The target is the transposase IS204/IS1001/IS1096/IS1165 zinc-finger domain-containing protein from Actinomycetota.

Target sequence: MRATTAFNTLLGLEGVVVEDVGFADDQVKVAVRLRRKKLLCPVAGCGFTTRSRVDTRPEDSWWRSLDLGAWKTIVTARLRRLDCPCHGVLVEQVGFARHRVRCTRDFEDLVAWCASKMESR

Starting minibinder sequence: DHLSKGNYVVLIEYKISSGNVFMIPLNFRNEGYSRKEIRKEILKALREVDPGTIIIRMEVMPSPKKHVVSLKELLETVKVILKVIIEPLKKQ

A model of the two together, with the target as the first chain:
Amino acid sequence: MRATTAFNTLLGLEGVVVEDVGFADDQVKVAVRLRRKKLLCPVAGCGFTTRSRVDTRPEDSWWRSLDLGAWKTIVTARLRRLDCPCHGVLVEQVGFARHRVRCTRDFEDLVAWCASKMESR
Amino acid sequence: DHLSKGNYVVLIEYKISSGNVFMIPLNFRNEGYSRKEIRKEILKALREVDPGTIIIRMEVMPSPKKHVVSLKELLETVKVILKVIIEPLKKQ
Repeated sequence: MRATTAFNTLLGLEGVVVEDVGFADDQVKVAVRLRRKKLLCPVAGCGFTTRSRVDTRPEDSWWRSLDLGAWKTIVTARLRRLDCPCHGVLVEQVGFARHRVRCTRDFEDLVAWCASKMESR
Repeated sequence: DHLSKGNYVVLIEYKISSGNVFMIPLNFRNEGYSRKEIRKEILKALREVDPGTIIIRMEVMPSPKKHVVSLKELLETVKVILKVIIEPLKKQ
């Protein structure tokens, strides 16, 4: 089993393919691409989609995900921009993170779970 | 100890021989394994990579994820992941 396949399975990030796994300093960097050809407007309630991108951003976007022992897990992707009729030019929505939040939904869920367990105890 | 068929997440806290502690969720489809069998299989898989591994605690709860893998596939994934993440730590 390839490392990219194993990371794709373990992380279970919605709508992505793991393309590369690299280690530097205290981080494991997991480069992904989105499976979806359609771009989604990130504004809540909008729902606009298109296959026509304005561009692809030159810099990687990144999100903190669940730690792997001593490694901090950083997910990276090059995101595209769309021109929403209602909201203008925006970076596309991803399924694994809330818009403009620098951690994955899985990271947020684990933190919330840990907080609830401490409160219950 | 009985666990019905369905999608689950196991939240496992475990310590490997280097002293590193992992606390990660493992999402899988249960097809008839008990909680004890799941714990045993996960520990066995971890110890194939690092024989000194112990499980500190384990919790099993229904998974919100719709697309999960079998326990067998998850065990292979966990072994590959652990091998990959500990190899850089051995470098000096």

All structures and outcomes here are computational predictions, and none has been confirmed by experiment.

The first variant makes two substitutions in the binder, p.Lys65Val and p.Glu73Tyr. Loop residue Lys65 hydrogen-bonds to the backbone of target Gly12 and forms a salt bridge with target Asp106, while Glu73 in helix 2 grazes target Met1. Predicted affinity is lower, so the starting design remains the parent sequence, the best so far. Val65 rests against Gly12, Tyr73 meets target Met1 and Thr9, and the binder shifts. Losing lysine's polar bonds may contribute, although neither substitution is tested alone.

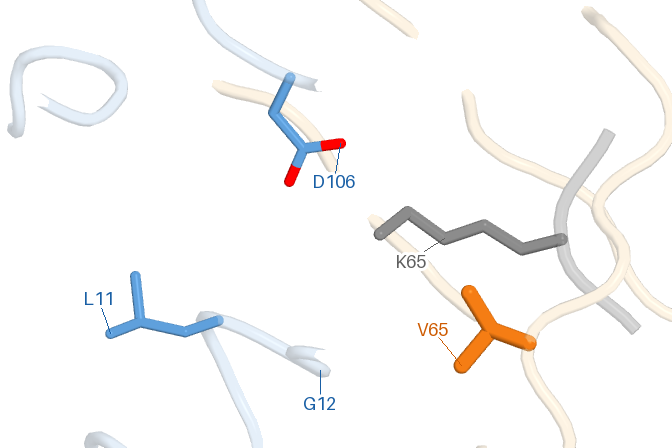
Binder p.Lys65Val, with the old side chain in gray, the new one in orange, and target Leu11, Gly12 and Asp106 in blue. These views use one predicted model apiece and draw its polar contacts as dashes; only those that persist from model to model count as bonds in the text.

In strand 3, p.Arg57Tyr and p.Glu59Asp replace an arginine near the similarly charged target Arg121 and a glutamate that touches target Trp113 and pairs with target Lys117. Predicted affinity is essentially unchanged, and the parent sequence stays. Asp59 keeps the salt bridge while Tyr57 takes over the contact with Trp113, which may amount to an even exchange.

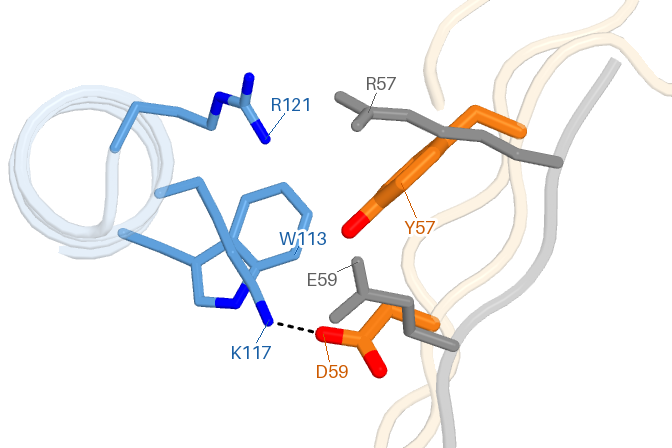
Binder p.Glu59Asp and p.Arg57Tyr with target Trp113, Lys117 and Arg121.

The next variant combines p.Val21Thr, p.Met61Ile and p.Val84Trp. The original residues, respectively, brush target Gly69, lie against target Trp113 and contact target Phe23. The result is lower predicted affinity. Thr21 and Ile61 keep the same partners, whereas Trp84 also reaches target Ala3 and Phe7, and binder Ile81 loses target Ala6 and Phe7. The large indole may prop its helix 2 neighbor away from the surface.

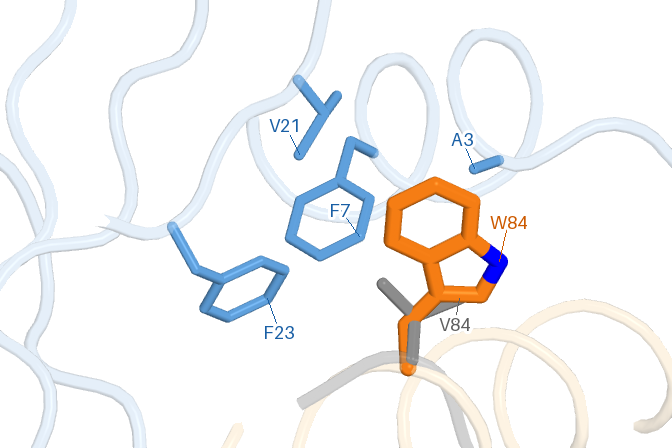
Binder p.Val84Trp with target Ala3, Phe7, Val21 and Phe23.

Another variant carries p.Leu11Ala, p.Lys65Val and p.Leu89Lys. In the parent sequence, Leu11 in strand 1 sits against target Leu110 and Trp113, Lys65 bonds to target Gly12 and Asp106, and Leu89 in helix 2 meets target Trp71. Predicted affinity hardly moves, and nothing is kept. Ala11 and Val65 have no lasting contacts, and Lys89 only skims target Phe23. The binder shifts, bringing its Ile24 and Leu26 against target Leu10, which may offset the losses.

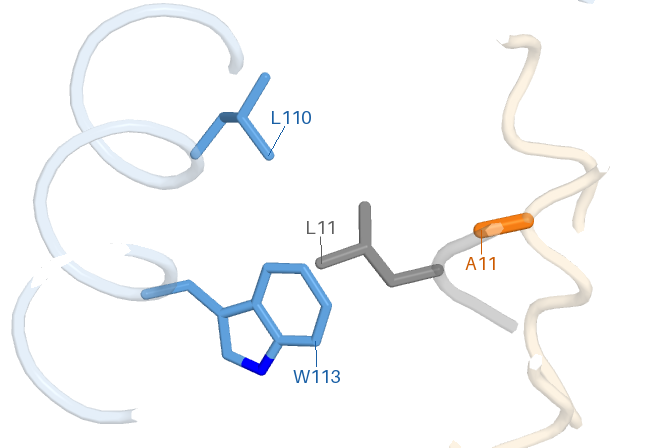
Binder p.Leu11Ala with target Leu110 and Trp113.

The substitutions p.Val21Ile in strand 2 and p.Glu73Gly in helix 2 alter residues that just reach target Gly69 and Met1, respectively. With predicted affinity about level, the parent sequence is retained. Both new residues stay at the fringe, Ile21 also brushing target Ala70, so these positions probably contribute little.

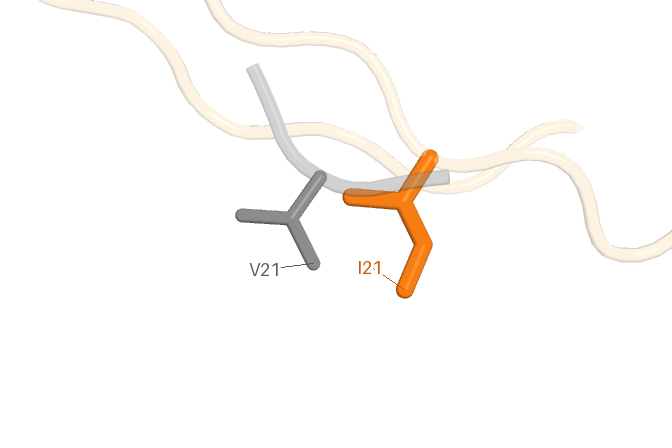
Binder p.Val21Ile, with no target residue near enough to draw.

Next come p.Phe22Met, p.Arg57Leu and p.Thr77Gln. Phe22 in strand 2 covers target Leu68 and Gly69, Arg57 lies near target Arg121, and Thr77 in helix 2 fits against target Ala6 and Thr9. This variant has lower predicted affinity. Its placement on the target is too uncertain for contacts to explain why, though a lost aromatic ring or a longer side chain at position 77 could matter.

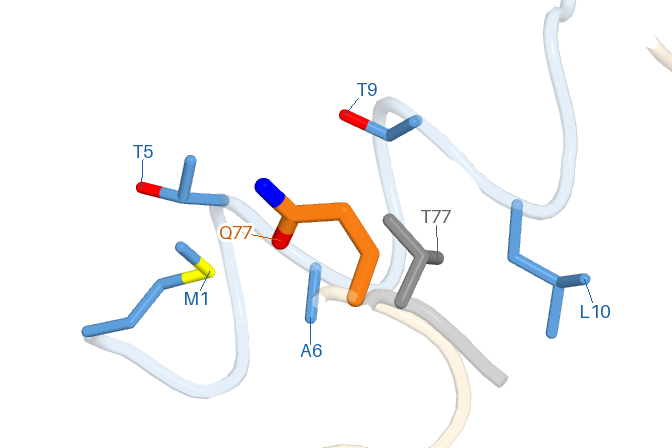
Binder p.Thr77Gln with target Met1, Thr5, Ala6, Thr9 and Leu10.

In strand 2, p.Pro25Lys and p.Leu26Ile replace a proline resting on target Leu66 and a leucine grazing target Leu10. Predicted affinity is higher, and this variant becomes the parent sequence. Lys25 forms a salt bridge with target Asp106, which binder Lys65 gives up, and Ile26 lightly touches target Thr9. Binder Ile24 gains target Leu10 and binder Val84 gains target Phe7, while strand 3 loses some packing against target Trp113. The new charge pair may help, as may removing proline, which lacks the backbone NH used in strand pairing.

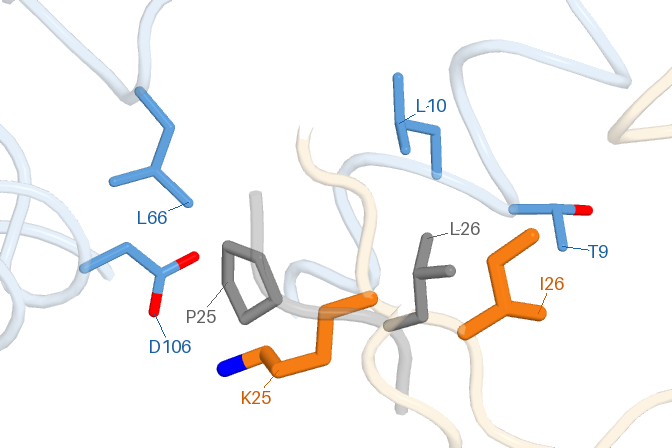
Binder p.Pro25Lys and p.Leu26Ile with target Thr9, Leu10, Leu66 and Asp106.

The following variant introduces p.Lys65Arg and p.Val80Ile. Lys65 still hydrogen-bonds to target Gly12, and Val80 in helix 2 contacts target Met1 and Ala6. Predicted affinity comes out lower. Arg65 preserves the hydrogen bond, but Ile80 holds only Ala6, and binder Val84 loses target Phe7. Even a little extra bulk may disturb the seating of the helix.

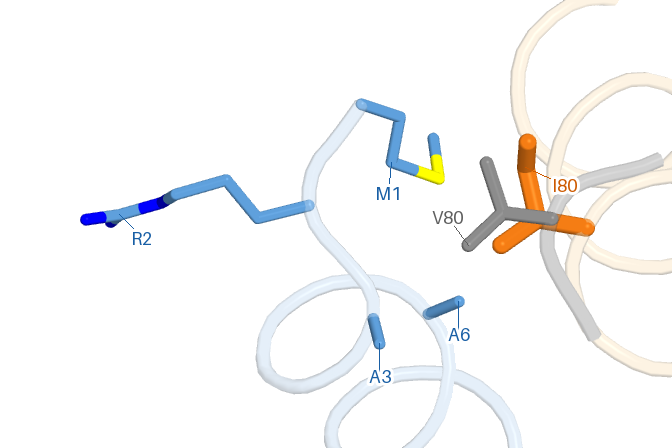
Binder p.Val80Ile with target Met1, Arg2, Ala3 and Ala6.

Together, p.Lys25His, p.Lys65His and p.Ile81Tyr replace the lysines bonded to target Asp106 and Gly12 and an isoleucine nestled among target Ala6, Phe7, Leu10 and Leu68. Predicted affinity is far lower. No reliable binding arrangement emerges, so any reason is conjecture: mostly neutral histidine is a poor stand-in for lysine's charge, and tyrosine may be too large for the hydrophobic site.

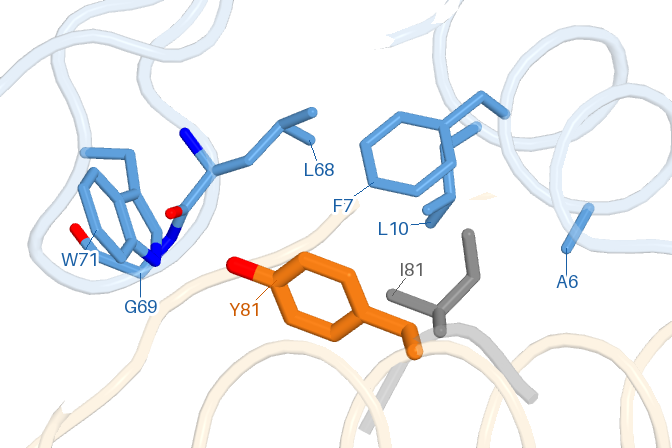
Binder p.Ile81Tyr with target Ala6, Phe7, Leu10, Leu68, Gly69 and Trp71.

Along helix 2, p.Thr77Ile and p.Leu89Arg change the threonine against target Ala6 and Thr9 and the leucine against target Trp71. Much lower predicted affinity follows, with no trustworthy contacts to inspect. Since an earlier variant tolerates a positive charge at position 89, suspicion leans toward position 77, without proof.

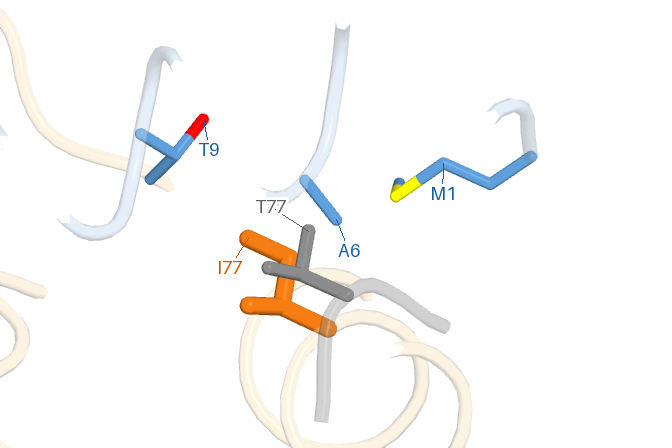
Binder p.Thr77Ile with target Met1, Ala6 and Thr9.

In the same helix, p.Glu73Asp is paired with p.Ile81Phe. Glu73 skims target Met1, while Ile81 contacts target Ala6, Phe7, Leu10 and Leu68. Predicted affinity is sharply lower, and the binder cannot be placed with confidence. Position 73 accepts glycine in an earlier variant, so a rigid ring crowding the site of Ile81 is the likelier cause.

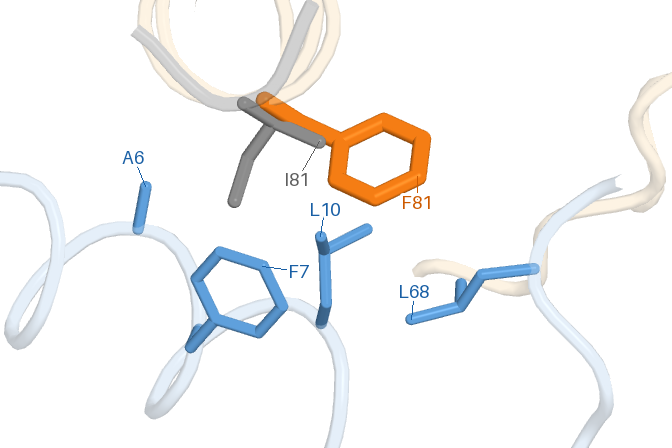
Binder p.Ile81Phe with target Ala6, Phe7, Leu10 and Leu68.

The next set is p.Phe22Tyr, p.Ile56Phe and p.Ile85Ala. Phe22 lies over target Leu68 and Gly69, and Ile56 in strand 3 has no consistent partner. Ile85 in helix 2 touches target Phe23, Leu68 and Trp71, with a backbone hydrogen bond to Trp71. The variant shows higher predicted affinity, and all three substitutions enter the parent sequence. Tyr22 keeps the same partners, Phe56 makes no stable contact, and Ala85 retains only Leu68 and the hydrogen bond. These contacts do not explain the gain.

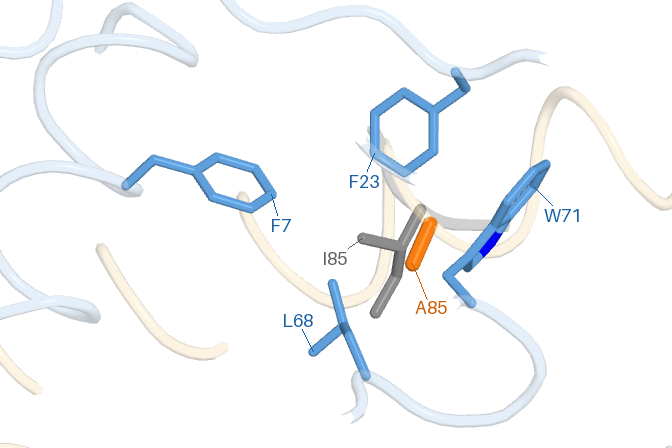
Binder p.Ile85Ala with target Phe7, Phe23, Leu68 and Trp71.

With p.Arg57Ser and p.Glu59Ala, two side chains that now lie against target Trp113 are shortened. Predicted affinity is much the same, and the variant is set aside. Neither new residue maintains a contact, suggesting that this packing from strand 3 is dispensable.

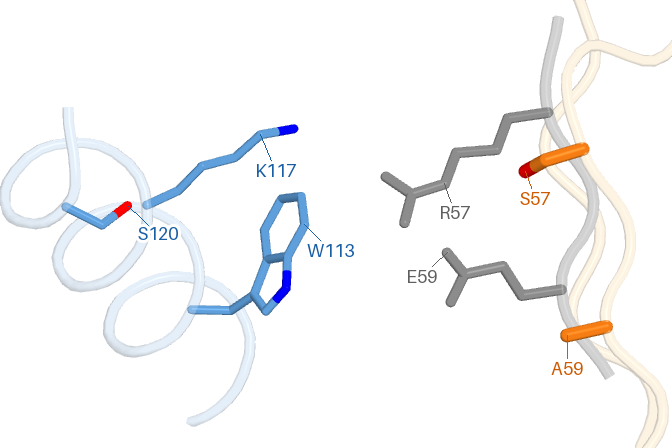
Binder p.Glu59Ala and p.Arg57Ser with target Trp113, Lys117 and Ser120.

Another variant joins p.Lys25Glu, p.Glu59Leu and p.Glu76Val. Lys25 pairs with target Asp106, Glu59 touches target Trp113, and Glu76 in helix 2 meets target Met1. Here predicted affinity is lower. Val76 keeps its partner, but Glu25 merely grazes target Leu10, and binder Leu11, Arg57 and Leu59 all lack their packing against Trp113. Reversing the charge near Asp106 plausibly turns attraction into repulsion.

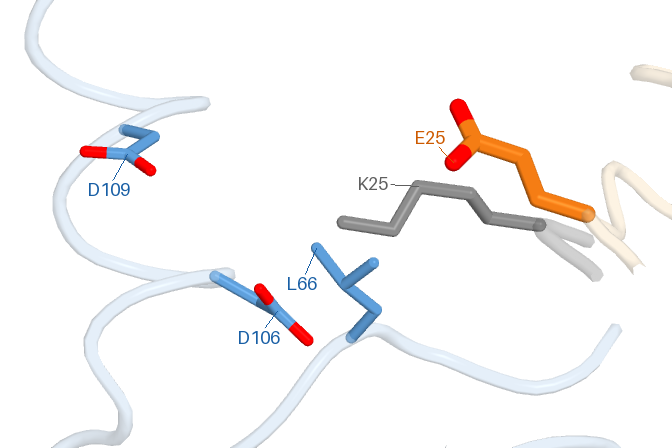
Binder p.Lys25Glu with target Leu66, Asp106 and Asp109.

Across strands 1 and 2, the substitutions are p.Leu11Arg, p.Tyr22Ser and p.Met23Arg. Leu11 contacts target Trp113, Tyr22 covers target Leu68 and Gly69, and Met23 lies against target Leu110 and Trp113. Predicted affinity is lower by a wide margin. Arg11 has no settled contact, Ser22 just reaches target Asp67, and Arg23 keeps only Leu110, although binder Glu13 picks up Trp113. Polar side chains probably cover these hydrophobic patches poorly.

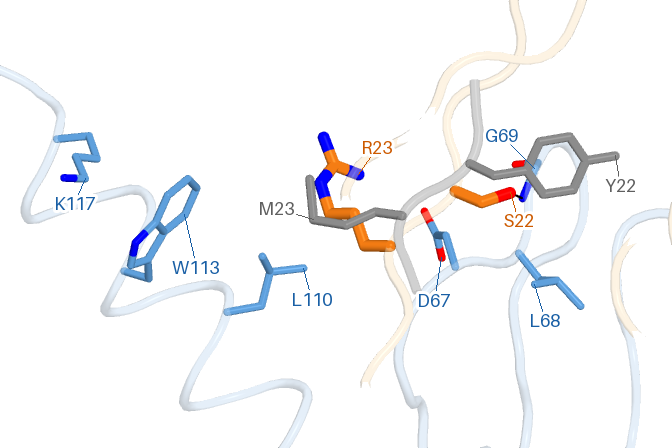
Binder p.Met23Arg and p.Tyr22Ser with target Asp67, Leu68, Gly69, Leu110, Trp113 and Lys117.

Near the end of helix 2, p.Ala85Ile is combined with p.Pro88Glu. Ala85 touches target Leu68 and has a backbone hydrogen bond to target Trp71, while Pro88 rests on target Phe23 and Trp71. Higher predicted affinity makes this the parent sequence. Ile85 contacts Leu68 and Trp71 without the hydrogen bond, and Glu88 keeps proline's partners. Glutamate may suit the helix better than proline, and isoleucine offers more hydrophobic surface, but their effects cannot be separated.

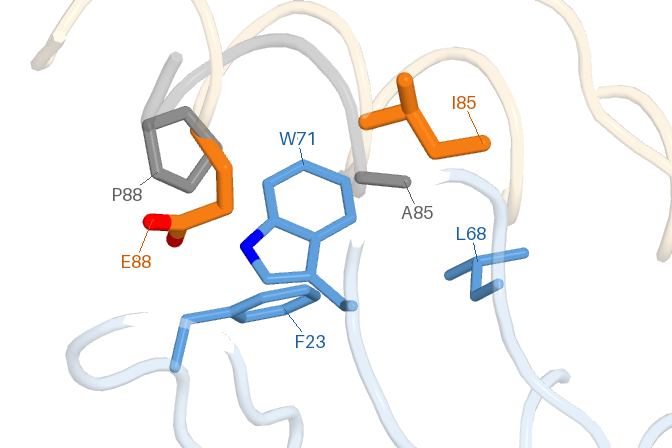
Binder p.Ala85Ile and p.Pro88Glu with target Phe23, Leu68 and Trp71.

The pair p.Ile81Val and p.Val84Phe shrinks a residue touching target Ala6, Phe7 and Leu10 and enlarges one touching target Phe7 and Phe23. Predicted affinity is lower than for the parent sequence. Phe84 adds target Ala3 and Val21, but Val81 holds only Leu10. As with tryptophan at position 84, wider contact there seems not to repay lost packing at position 81.

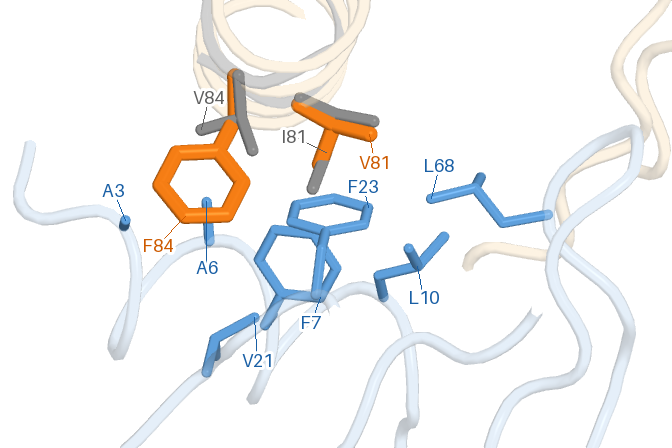
Binder p.Val84Phe and p.Ile81Val with target Ala3, Ala6, Phe7, Leu10, Val21, Phe23 and Leu68.

A further variant carries p.Met23Thr, p.Glu59Gln and p.His67Lys. Met23 contacts target Leu110, Glu59 contacts target Trp113, and loop residue His67 has no regular partner. Predicted affinity shows no clear change, so the parent sequence stands. Thr23 brushes target Asp67, and Gln59 and Lys67 make no persistent contact, implying that the lost packing matters little.

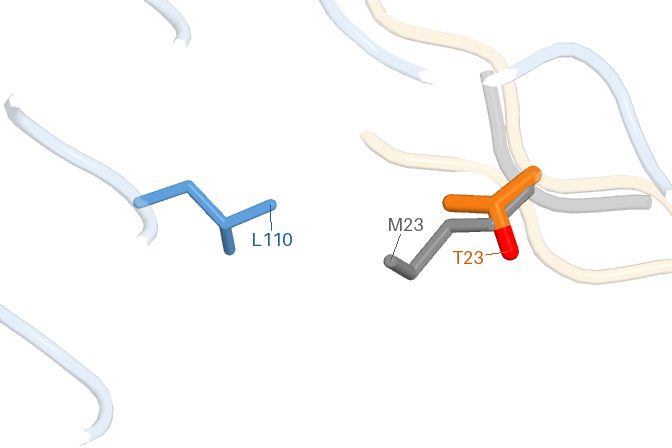
Binder p.Met23Thr with target Leu110.

The best design overall carries p.Phe22Tyr, p.Pro25Lys, p.Leu26Ile, p.Ile56Phe and p.Pro88Glu. Its interface is modelled with confidence, and its predicted affinity is far higher than that of the starting design.

Final sequence: DHLSKGNYVVLIEYKISSGNVYMIKINFRNEGYSRKEIRKEILKALREVDPGTIIFRMEVMPSPKKHVVSLKELLETVKVILKVIIEELKKQ

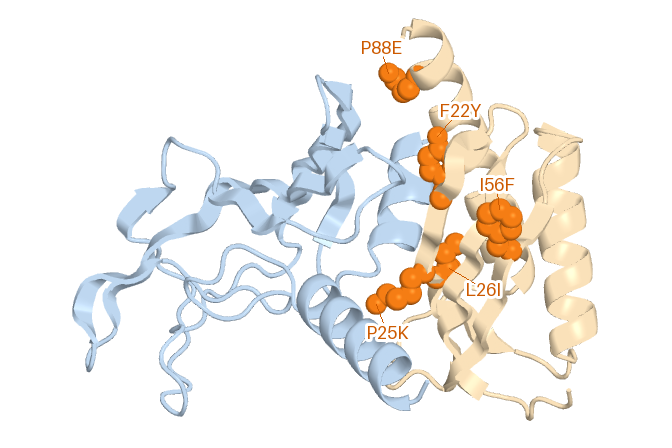
The final complex, with the target in pale blue, the binder in pale orange and side chains that differ from the start as orange spheres.

Although no substitution is tested alone, the predictions favor a binder whose helix 2 lays modestly sized side chains against target Ala6, Phe7, Thr9, Leu10 and Phe23. That means a small Thr77 and branched aliphatic Val80, Ile81 and Val84. Farther along, binder Ile85, Glu88 and Leu89 surround target Trp71, with some latitude at positions 85 and 89.

On strand 2, the predictions favor an aromatic residue at position 22 over target Leu68 and Gly69, hydrophobic Ile24 against target Leu10, and a positive Lys25 facing target Asp106. Binder Lys65 also bonds to Asp106 and target Gly12 in the final model. Binder positions 11, 23, 57 and 59, near target Leu110 and Trp113, appear more forgiving, as each accepts a smaller residue in some variant.

The changes to avoid, judging by predicted affinity, are aromatic rings at binder positions 81 and 84, extra bulk at 77 and 80, loss of the positive charge at 25, and charged or small polar residues at 11, 22 and 23 together.